A binder at this site on a DUF2958 domain-containing protein has to cover exposed aromatic and aliphatic side chains while satisfying the acidic groups scattered among them. Covering carbon is usually favorable, but a carboxylate taken away from water needs a new polar partner.

Target sequence: MKLLPKKTREELPPLYSQDGKGGKQVAYVKLFTPDSNFTYWITEGGPIQDEQGKVVDFHLFALVEGFTRELGYVSLNELEEVLGPMGLPIERDLYWKPKTLAEIAPELFKDE

Starting minibinder, 82 residues: SEVKQKVRALIDKKALALHTLSKDKNATVEQFLDVISEFEKIANELIAQDPDYGKSLKTRRDAFVKSAFRILLYYIAKYAQQ

Computed backbone of the complex, before any changes:
Amino acid sequence: MKLLPKKTREELPPLYSQDGKGGKQVAYVKLFTPDSNFTYWITEGGPIQDEQGKVVDFHLFALVEGFTRELGYVSLNELEEVLGPMGLPIERDLYWKPKTLAEIAPELFKDE
Amino acid sequence: SEVKQKVRALIDKKALALHTLSKDKNATVEQFLDVISEFEKIANELIAQDPDYGKSLKTRRDAFVKSAFRILLYYIAKYAQQ
């Protein structure tokens, strides 16, 4: 199974499309490490193209949880290569229902 | 705004640069740091042009810088194991 199928990539808001929304940004996809403590709540995605227009990666904007919760950019190519400490790949939560970042991490957006 | 579009273009350009470096087994830490330093310099110049845009642009700048350092650490772990 692909970590982020083509249909799922196409349904994500384009990169930068939720900029300025703060806690109202919606996470449409949740990825997680089954053998460690990382979670990726993905709000946006888009292709990275080289000078010839060839797609070489798919870039994601996400709330990332490890030791802390922070917004970040993540490469789909890298996520597909990551193996956790027990050798397990990253997985997609198939039961995820879209939620806002404020619903996921209200402490990060309490001043909004 | 025009500053937002310029920052978006900057992030896309530097993301491509980091992607290219991450696939080059001969890349150096200095090359990654140069990309990050140039990104910060240009992003800060753009932010200064439109201080009212501020918080959202600074959020995207900081998010990119953090992810750029994560890419560098992943690269080191991947290629230091030869």
């Amino acid at each position: 199974m692909k970590l982020l199928p083509k249909k799922t990539r196409e349904e994500l808001p384009p990169l930068y499309s939720q900029d300025g929304k703060g806690g109202k940004q919606v996470a449409y996809v949740k990825l997680f490490t089954p053998d460690s403590n990382f979670t990726y709540w993905i709000t946006e995605g888009g292709p990275i193209q080289d000078e010839q227009g060839k797609v070489v990666d798919f870039h994601l904007f996400a709330l990332v949880e490890g030791f802390t919760r922070e917004l970040g950019y993540v490469s789909l190519n890298e996520l597909e290569e990551v193996l956790g400490p027990m050798g397990l790949p990253i997985e997609r939560d198939l039961y995820w229902k879209p939620k806002t970042l404020a619903e996921i991490a209200p402490e990060l957006f309490k001043d909004e | 705004s025009e500053v937002k579009q310029k920052v978006r273009a900057l992030i896309d350009k530097k993301a491509l640069a980091l992607h290219t470096l991450s696939k080059d087994k001969n890349a150096t830490v200095e090359q990654f740091l140069d990309v990050i330093s140039e990104f910060e310099k240009i992003a800060n110049e753009l932010i200064a042009q439109d201080p009212d845009y501020g918080k959202s642009l600074k959020t995207r700048r900081d998010a990119f810088v953090k992810s750029a350092f994560r890419i560098l650490l992943y690269y080191i772990a991947k290629y230091a194991q030869q």

All structures and binding outcomes here come from a prediction model, not from measurement. The binder meets the target with helices 1 and 3. Each mutant is built on the incumbent, the best binder so far, and compared with it.

The first mutant combines Lys4 to Asn in helix 1 with Tyr53 to Arg, Arg60 to Trp and Ser67 to Val in helix 3, for a large predicted loss. In the incumbent, Arg60 forms salt bridges with target Asp19 and Glu44, lies against Tyr16, Phe61 and Tyr73, and hydrogen-bonds to the last. Tryptophan cannot replace that charge, but the mutant has no reliable pose and no single substitution can be blamed.

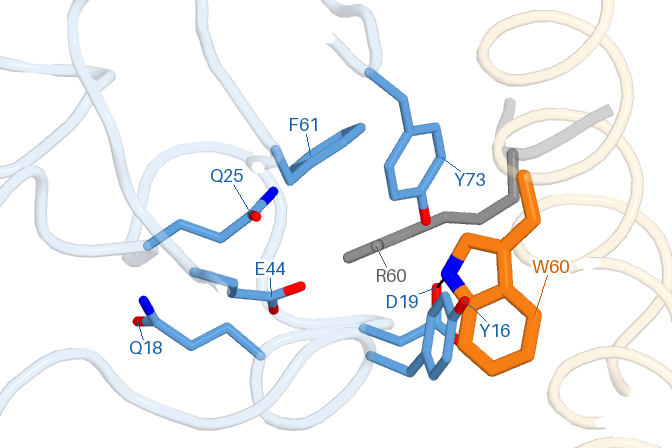
Arg60 to Trp, with the old side chain gray, the new one orange, and target residues including Asp19, Glu44 and Tyr73 blue. These views use one predicted model apiece and draw its polar contacts as dashes; the text goes by what most predictions agree on, which may be fewer bonds.

Arg60 to Met, alone, is expected to reduce affinity. Methionine still touches target Tyr16 and Asp19, but loses the salt bridges and the contacts with Phe61 and Tyr73. A flexible, nonpolar chain apparently does only part of arginine's job.

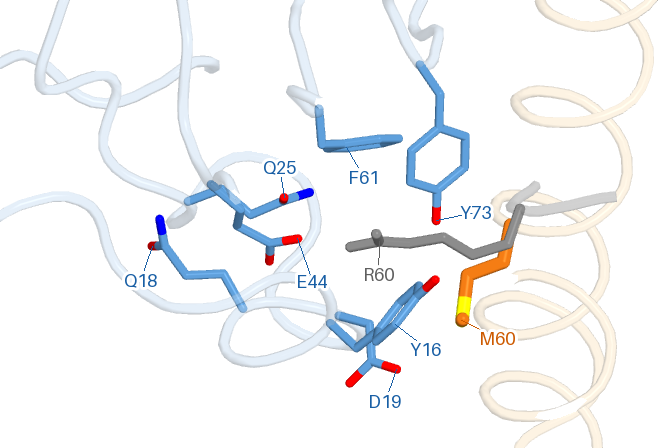
Arg60 to Met among target Tyr16, Asp19 and Glu44.

Ala63 to Arg, in helix 3, comes out behind in the prediction. Alanine fits against the target strand at Leu71, Gly72 and Tyr73. Arginine keeps Leu71 and reaches target Phe61 but leaves the other two, suggesting that a long chain fits poorly where helix meets strand.

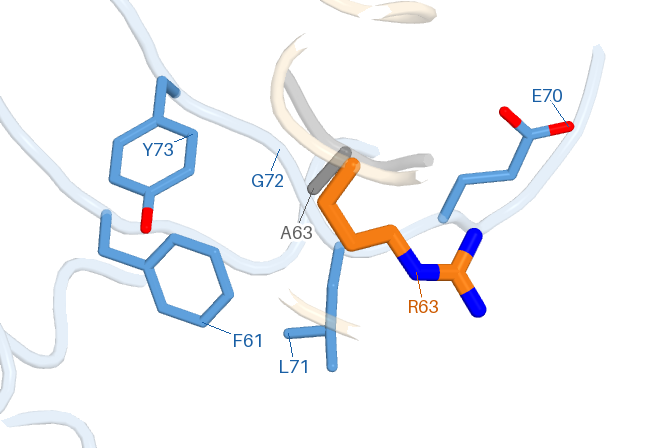
Ala63 to Arg beside target Phe61, Leu71, Gly72 and Tyr73.

Lys4 to His leaves predicted binding about the same, and the incumbent stays. Either side chain only grazes target Asp19. Binder Arg8 loses its hydrogen bond to the backbone of target Tyr16, at no evident cost.

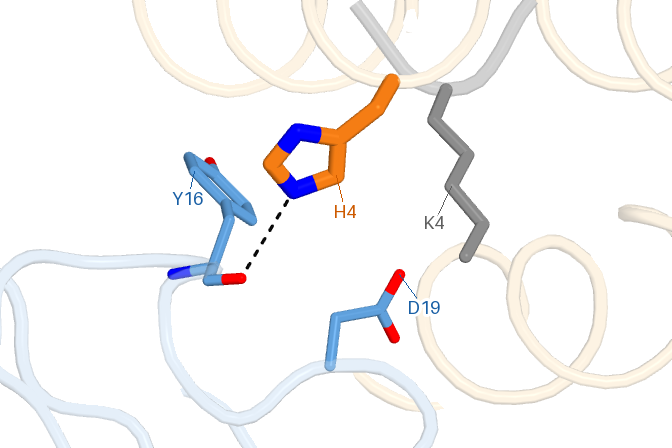
Lys4 to His near target Tyr16 and Asp19.

Asp12 to Met, in helix 1, together with Arg60 to His underperforms in silico. Position 12 trades a hydrogen bond to target Tyr16 for packing against Ile48. His60 hydrogen-bonds to target Asp19 and Tyr73 but, being shorter and mostly neutral, forms no salt bridges. Either substitution could contribute.

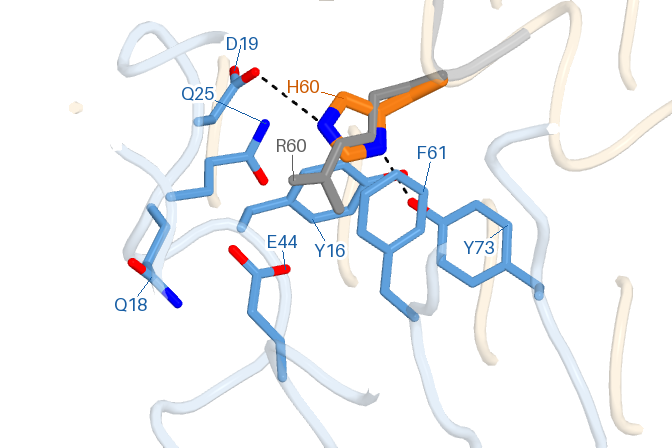
Arg60 to His among target Asp19, Glu44, Phe61 and Tyr73.

Ala63 to Leu is predicted to weaken binding. The mutant cannot be placed with confidence, so its contacts are unknown. With both leucine and arginine behind alanine, limited room next to target Gly72 is a plausible reason.

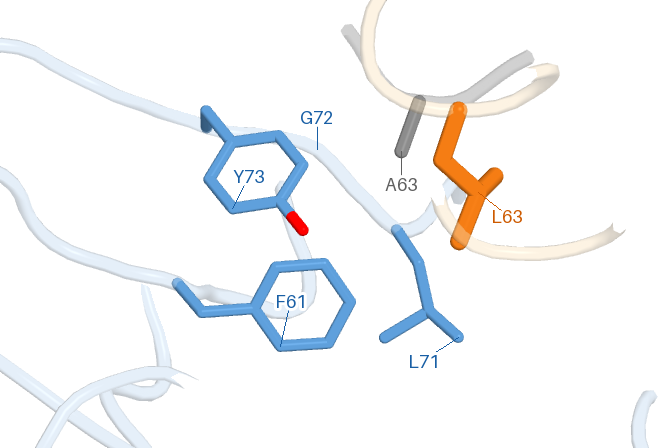
Ala63 to Leu beside target Leu71, Gly72 and Tyr73.

Leu16 to Met, Tyr53 to Phe, Arg60 to Tyr and Arg70 to Met together come out far behind in the prediction. No dependable pose emerges. In the incumbent, Leu16 on helix 1 covers target Ile48 through Asp50, and Arg70 on helix 3 pairs with target Glu78. Removing two positive charges opposite an acidic surface may be costly, though their effects are not separated here.

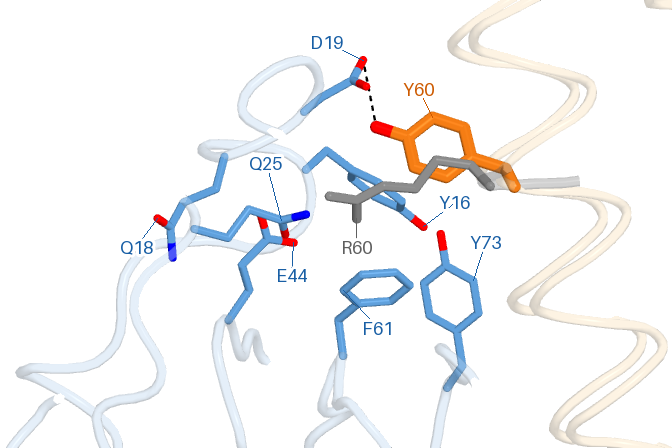
Arg60 to Tyr among target Asp19, Glu44 and Tyr73.

Thr59 to Lys with Ser67 to Ala, both in helix 3, gives a predicted loss. Thr59 only brushes target Leu71, while Ser67 rests on target Tyr73. The mutant's placement is uncertain, so contacts cannot explain the result.

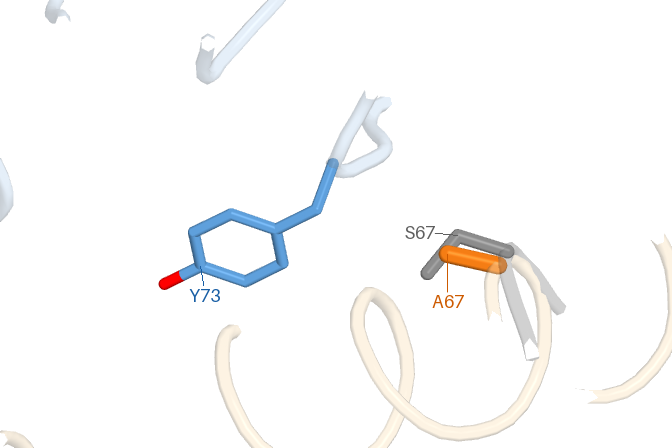
Ser67 to Ala next to target Tyr73.

Ala15 to Asn, in helix 1, with Arg70 to Met is about neutral in silico and is not kept. Asn15 hydrogen-bonds to target His59, which alanine hardly reaches. Met70 gives up arginine's links to target Glu78 and the Tyr73 backbone. The effects may cancel, or both may be small.

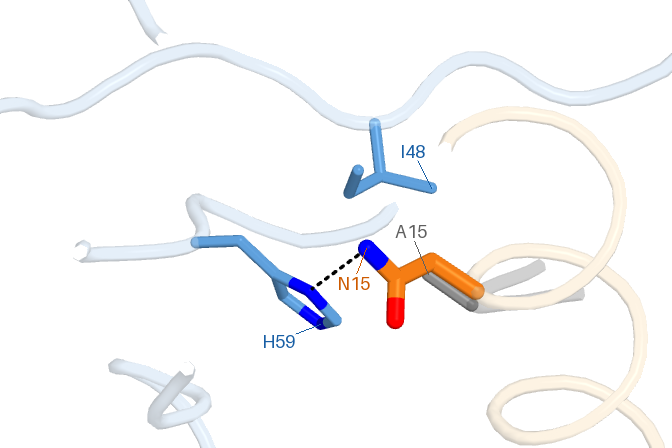
Ala15 to Asn near target Ile48 and His59.

Lys66 to Arg, in helix 3, is expected to enhance affinity and is carried forward. Arginine preserves lysine's packing and salt bridge with target Glu70 and adds a hydrogen bond to the backbone of target Leu71. Its broad guanidinium group can serve both partners at once, which probably explains the gain.

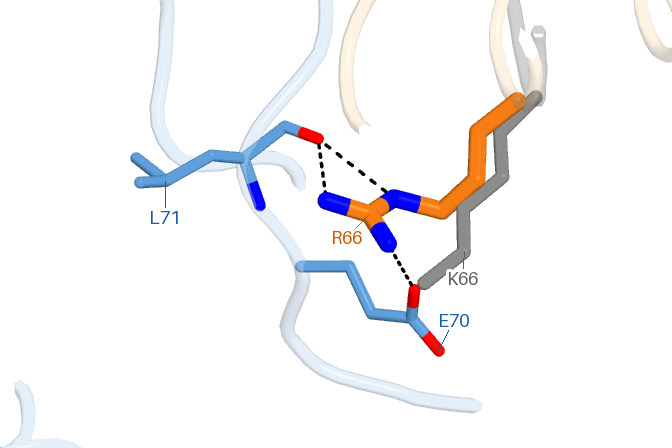
Lys66 to Arg beside target Glu70 and Leu71.

A mutant with Lys4 to Arg, Ile11 to Phe, Arg60 to Lys and Arg70 to Trp underperforms the new incumbent in silico. Positions 4 and 11 keep their partners, and Trp70 settles against target Val64, Gly72 and Val74. Lys60 retains the salt bridges but loses target Tyr16 and Tyr73, while binder Arg8 loses its bridge to target Asp19. Charge alone may be insufficient at position 60, although the other substitutions cloud that inference.

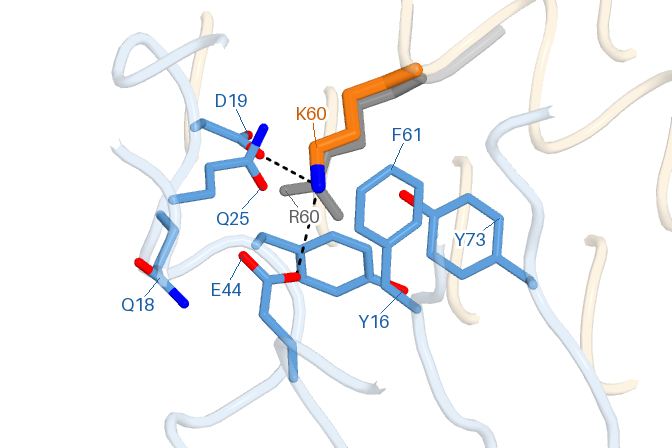
Arg60 to Lys among target Tyr16, Asp19, Glu44 and Tyr73.

Arg60 to Ala is predicted to weaken binding greatly, and no trustworthy pose remains. A methyl group can neither pair with the target's acids nor span its rings. The loss exceeds that with methionine, suggesting that arginine's chain matters as well as its charged tip.

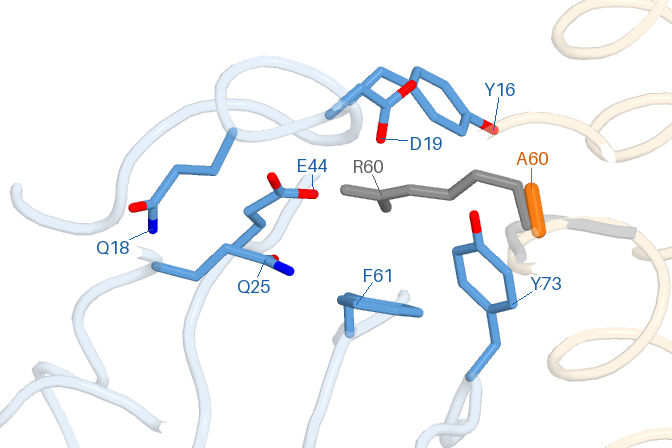
Arg60 to Ala among target Asp19, Glu44 and Phe61.

Ile11 to Thr, in helix 1, comes out ahead in the prediction and joins the incumbent. Isoleucine touches target Tyr16 and Tyr73, threonine only Tyr16. Among other shifts, hydrogen bonds appear from binder Arg60 to target Gln25 and from binder Ser67 to the target Tyr73 backbone, while binder Lys23 loses its bridge to target Glu81. The smaller residue may let the helices seat differently.

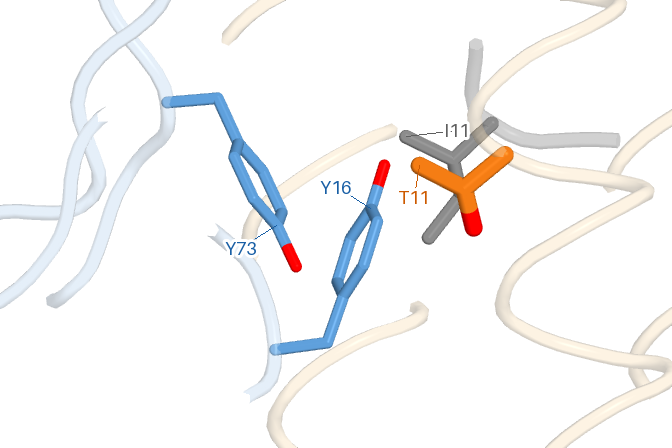
Ile11 to Thr near target Tyr16 and Tyr73.

Leu16 to Ile plus Tyr74 to Lys, late in helix 3, is expected to reduce affinity. Ile16 holds target Gln49 but loses Ile48 and Asp50. Lys74 forms a salt bridge with target Glu78, which tyrosine scarcely reaches in the incumbent. The new charge pair may not repay the lost packing.

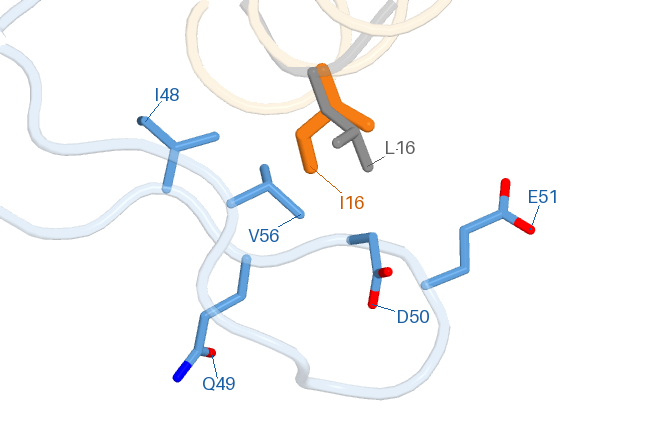
Leu16 to Ile beside target Ile48, Gln49 and Asp50.

Arg8 to Tyr, in helix 1, with Tyr74 to Asn outperforms the incumbent in silico, and both are kept. Tyr8 lies against target Tyr16 and Asp19 and hydrogen-bonds to the latter, replacing arginine's salt bridge and backbone hydrogen bond. Asn74, like tyrosine, only skims target Glu78. The ring's fit against the loop is a possible cause, but neither substitution is tested alone.

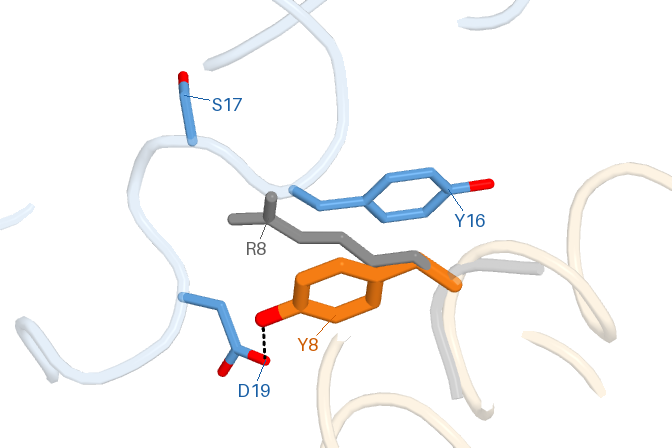
Arg8 to Tyr beside target Tyr16, Ser17 and Asp19.

Tyr53 to Asn, Gly54 to Ala, Arg70 to Asn and Tyr79 to Gln, all in helix 3, bring a predicted gain and are carried forward. None of the new residues steadily contacts the target. Arg70's links to target Tyr73, Val74 and Glu78 vanish, and binder Asn74 now hydrogen-bonds to that glutamate. These contacts do not readily explain the gain; alanine may stabilize the helix better than glycine, but that is conjecture.

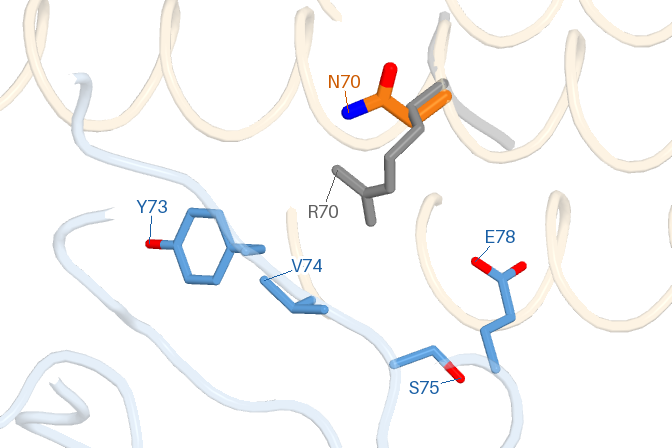
Arg70 to Asn near target Tyr73, Val74 and Glu78.

His19 to Phe, in helix 1, with Asn74 to Lys comes out about level in the prediction, so neither is kept. Either ring rests on target Val56. Lys74 turns the hydrogen bond with target Glu78 into a salt bridge, but binder Lys78 loses its bridge to target Glu81, perhaps an even trade.

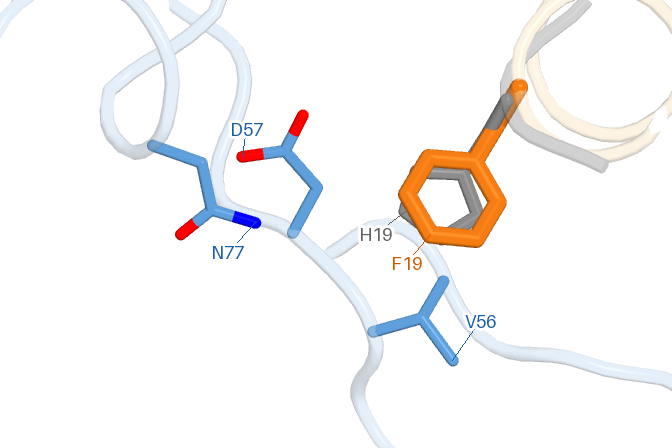
His19 to Phe near target Val56, Asp57 and Asn77.

The best design overall comes out far ahead of the start in the prediction, with a confidently modelled interface. It carries Arg8 to Tyr, Ile11 to Thr, Tyr53 to Asn, Gly54 to Ala, Lys66 to Arg, Arg70 to Asn, Tyr74 to Asn and Tyr79 to Gln.

Final sequence: SEVKQKVYALTDKKALALHTLSKDKNATVEQFLDVISEFEKIANELIAQDPDNAKSLKTRRDAFVRSAFNILLNYIAKQAQQ

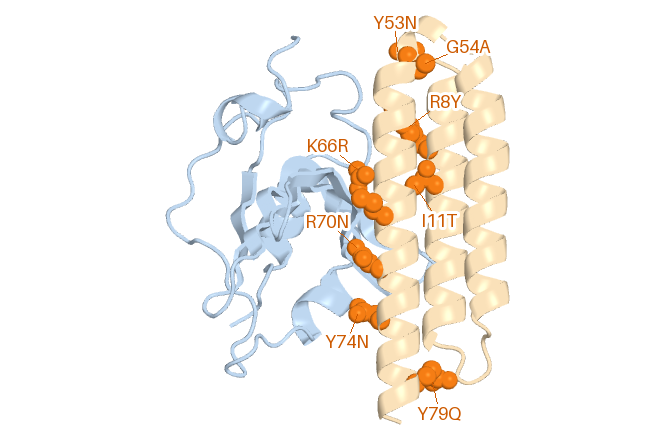
The final complex, with the target pale blue, the binder pale orange and side chains that differ from the start as orange spheres.

The predictions favor, above all, arginine at binder position 60, where it pairs with target Asp19 and Glu44, lies on Phe61 and hydrogen-bonds to Gln25 and Tyr73. Along the target strand from Glu70 to Tyr73, they favor a small alanine at binder position 63 and an arginine at 66 that reaches both acid and backbone, with binder Phe64 and Ser67 retained against the tyrosine. On helix 1, threonine is preferred to isoleucine at 11, while tyrosine at 8 and leucine at 16 have support only from combined substitutions.

The changes to avoid are replacing binder Arg60 and enlarging Ala63. Despite the target's many acids, positive charge is not favored everywhere: the best design has none at positions 8, 70 or 74, and neither mutant with lysine at 74 gives a predicted gain.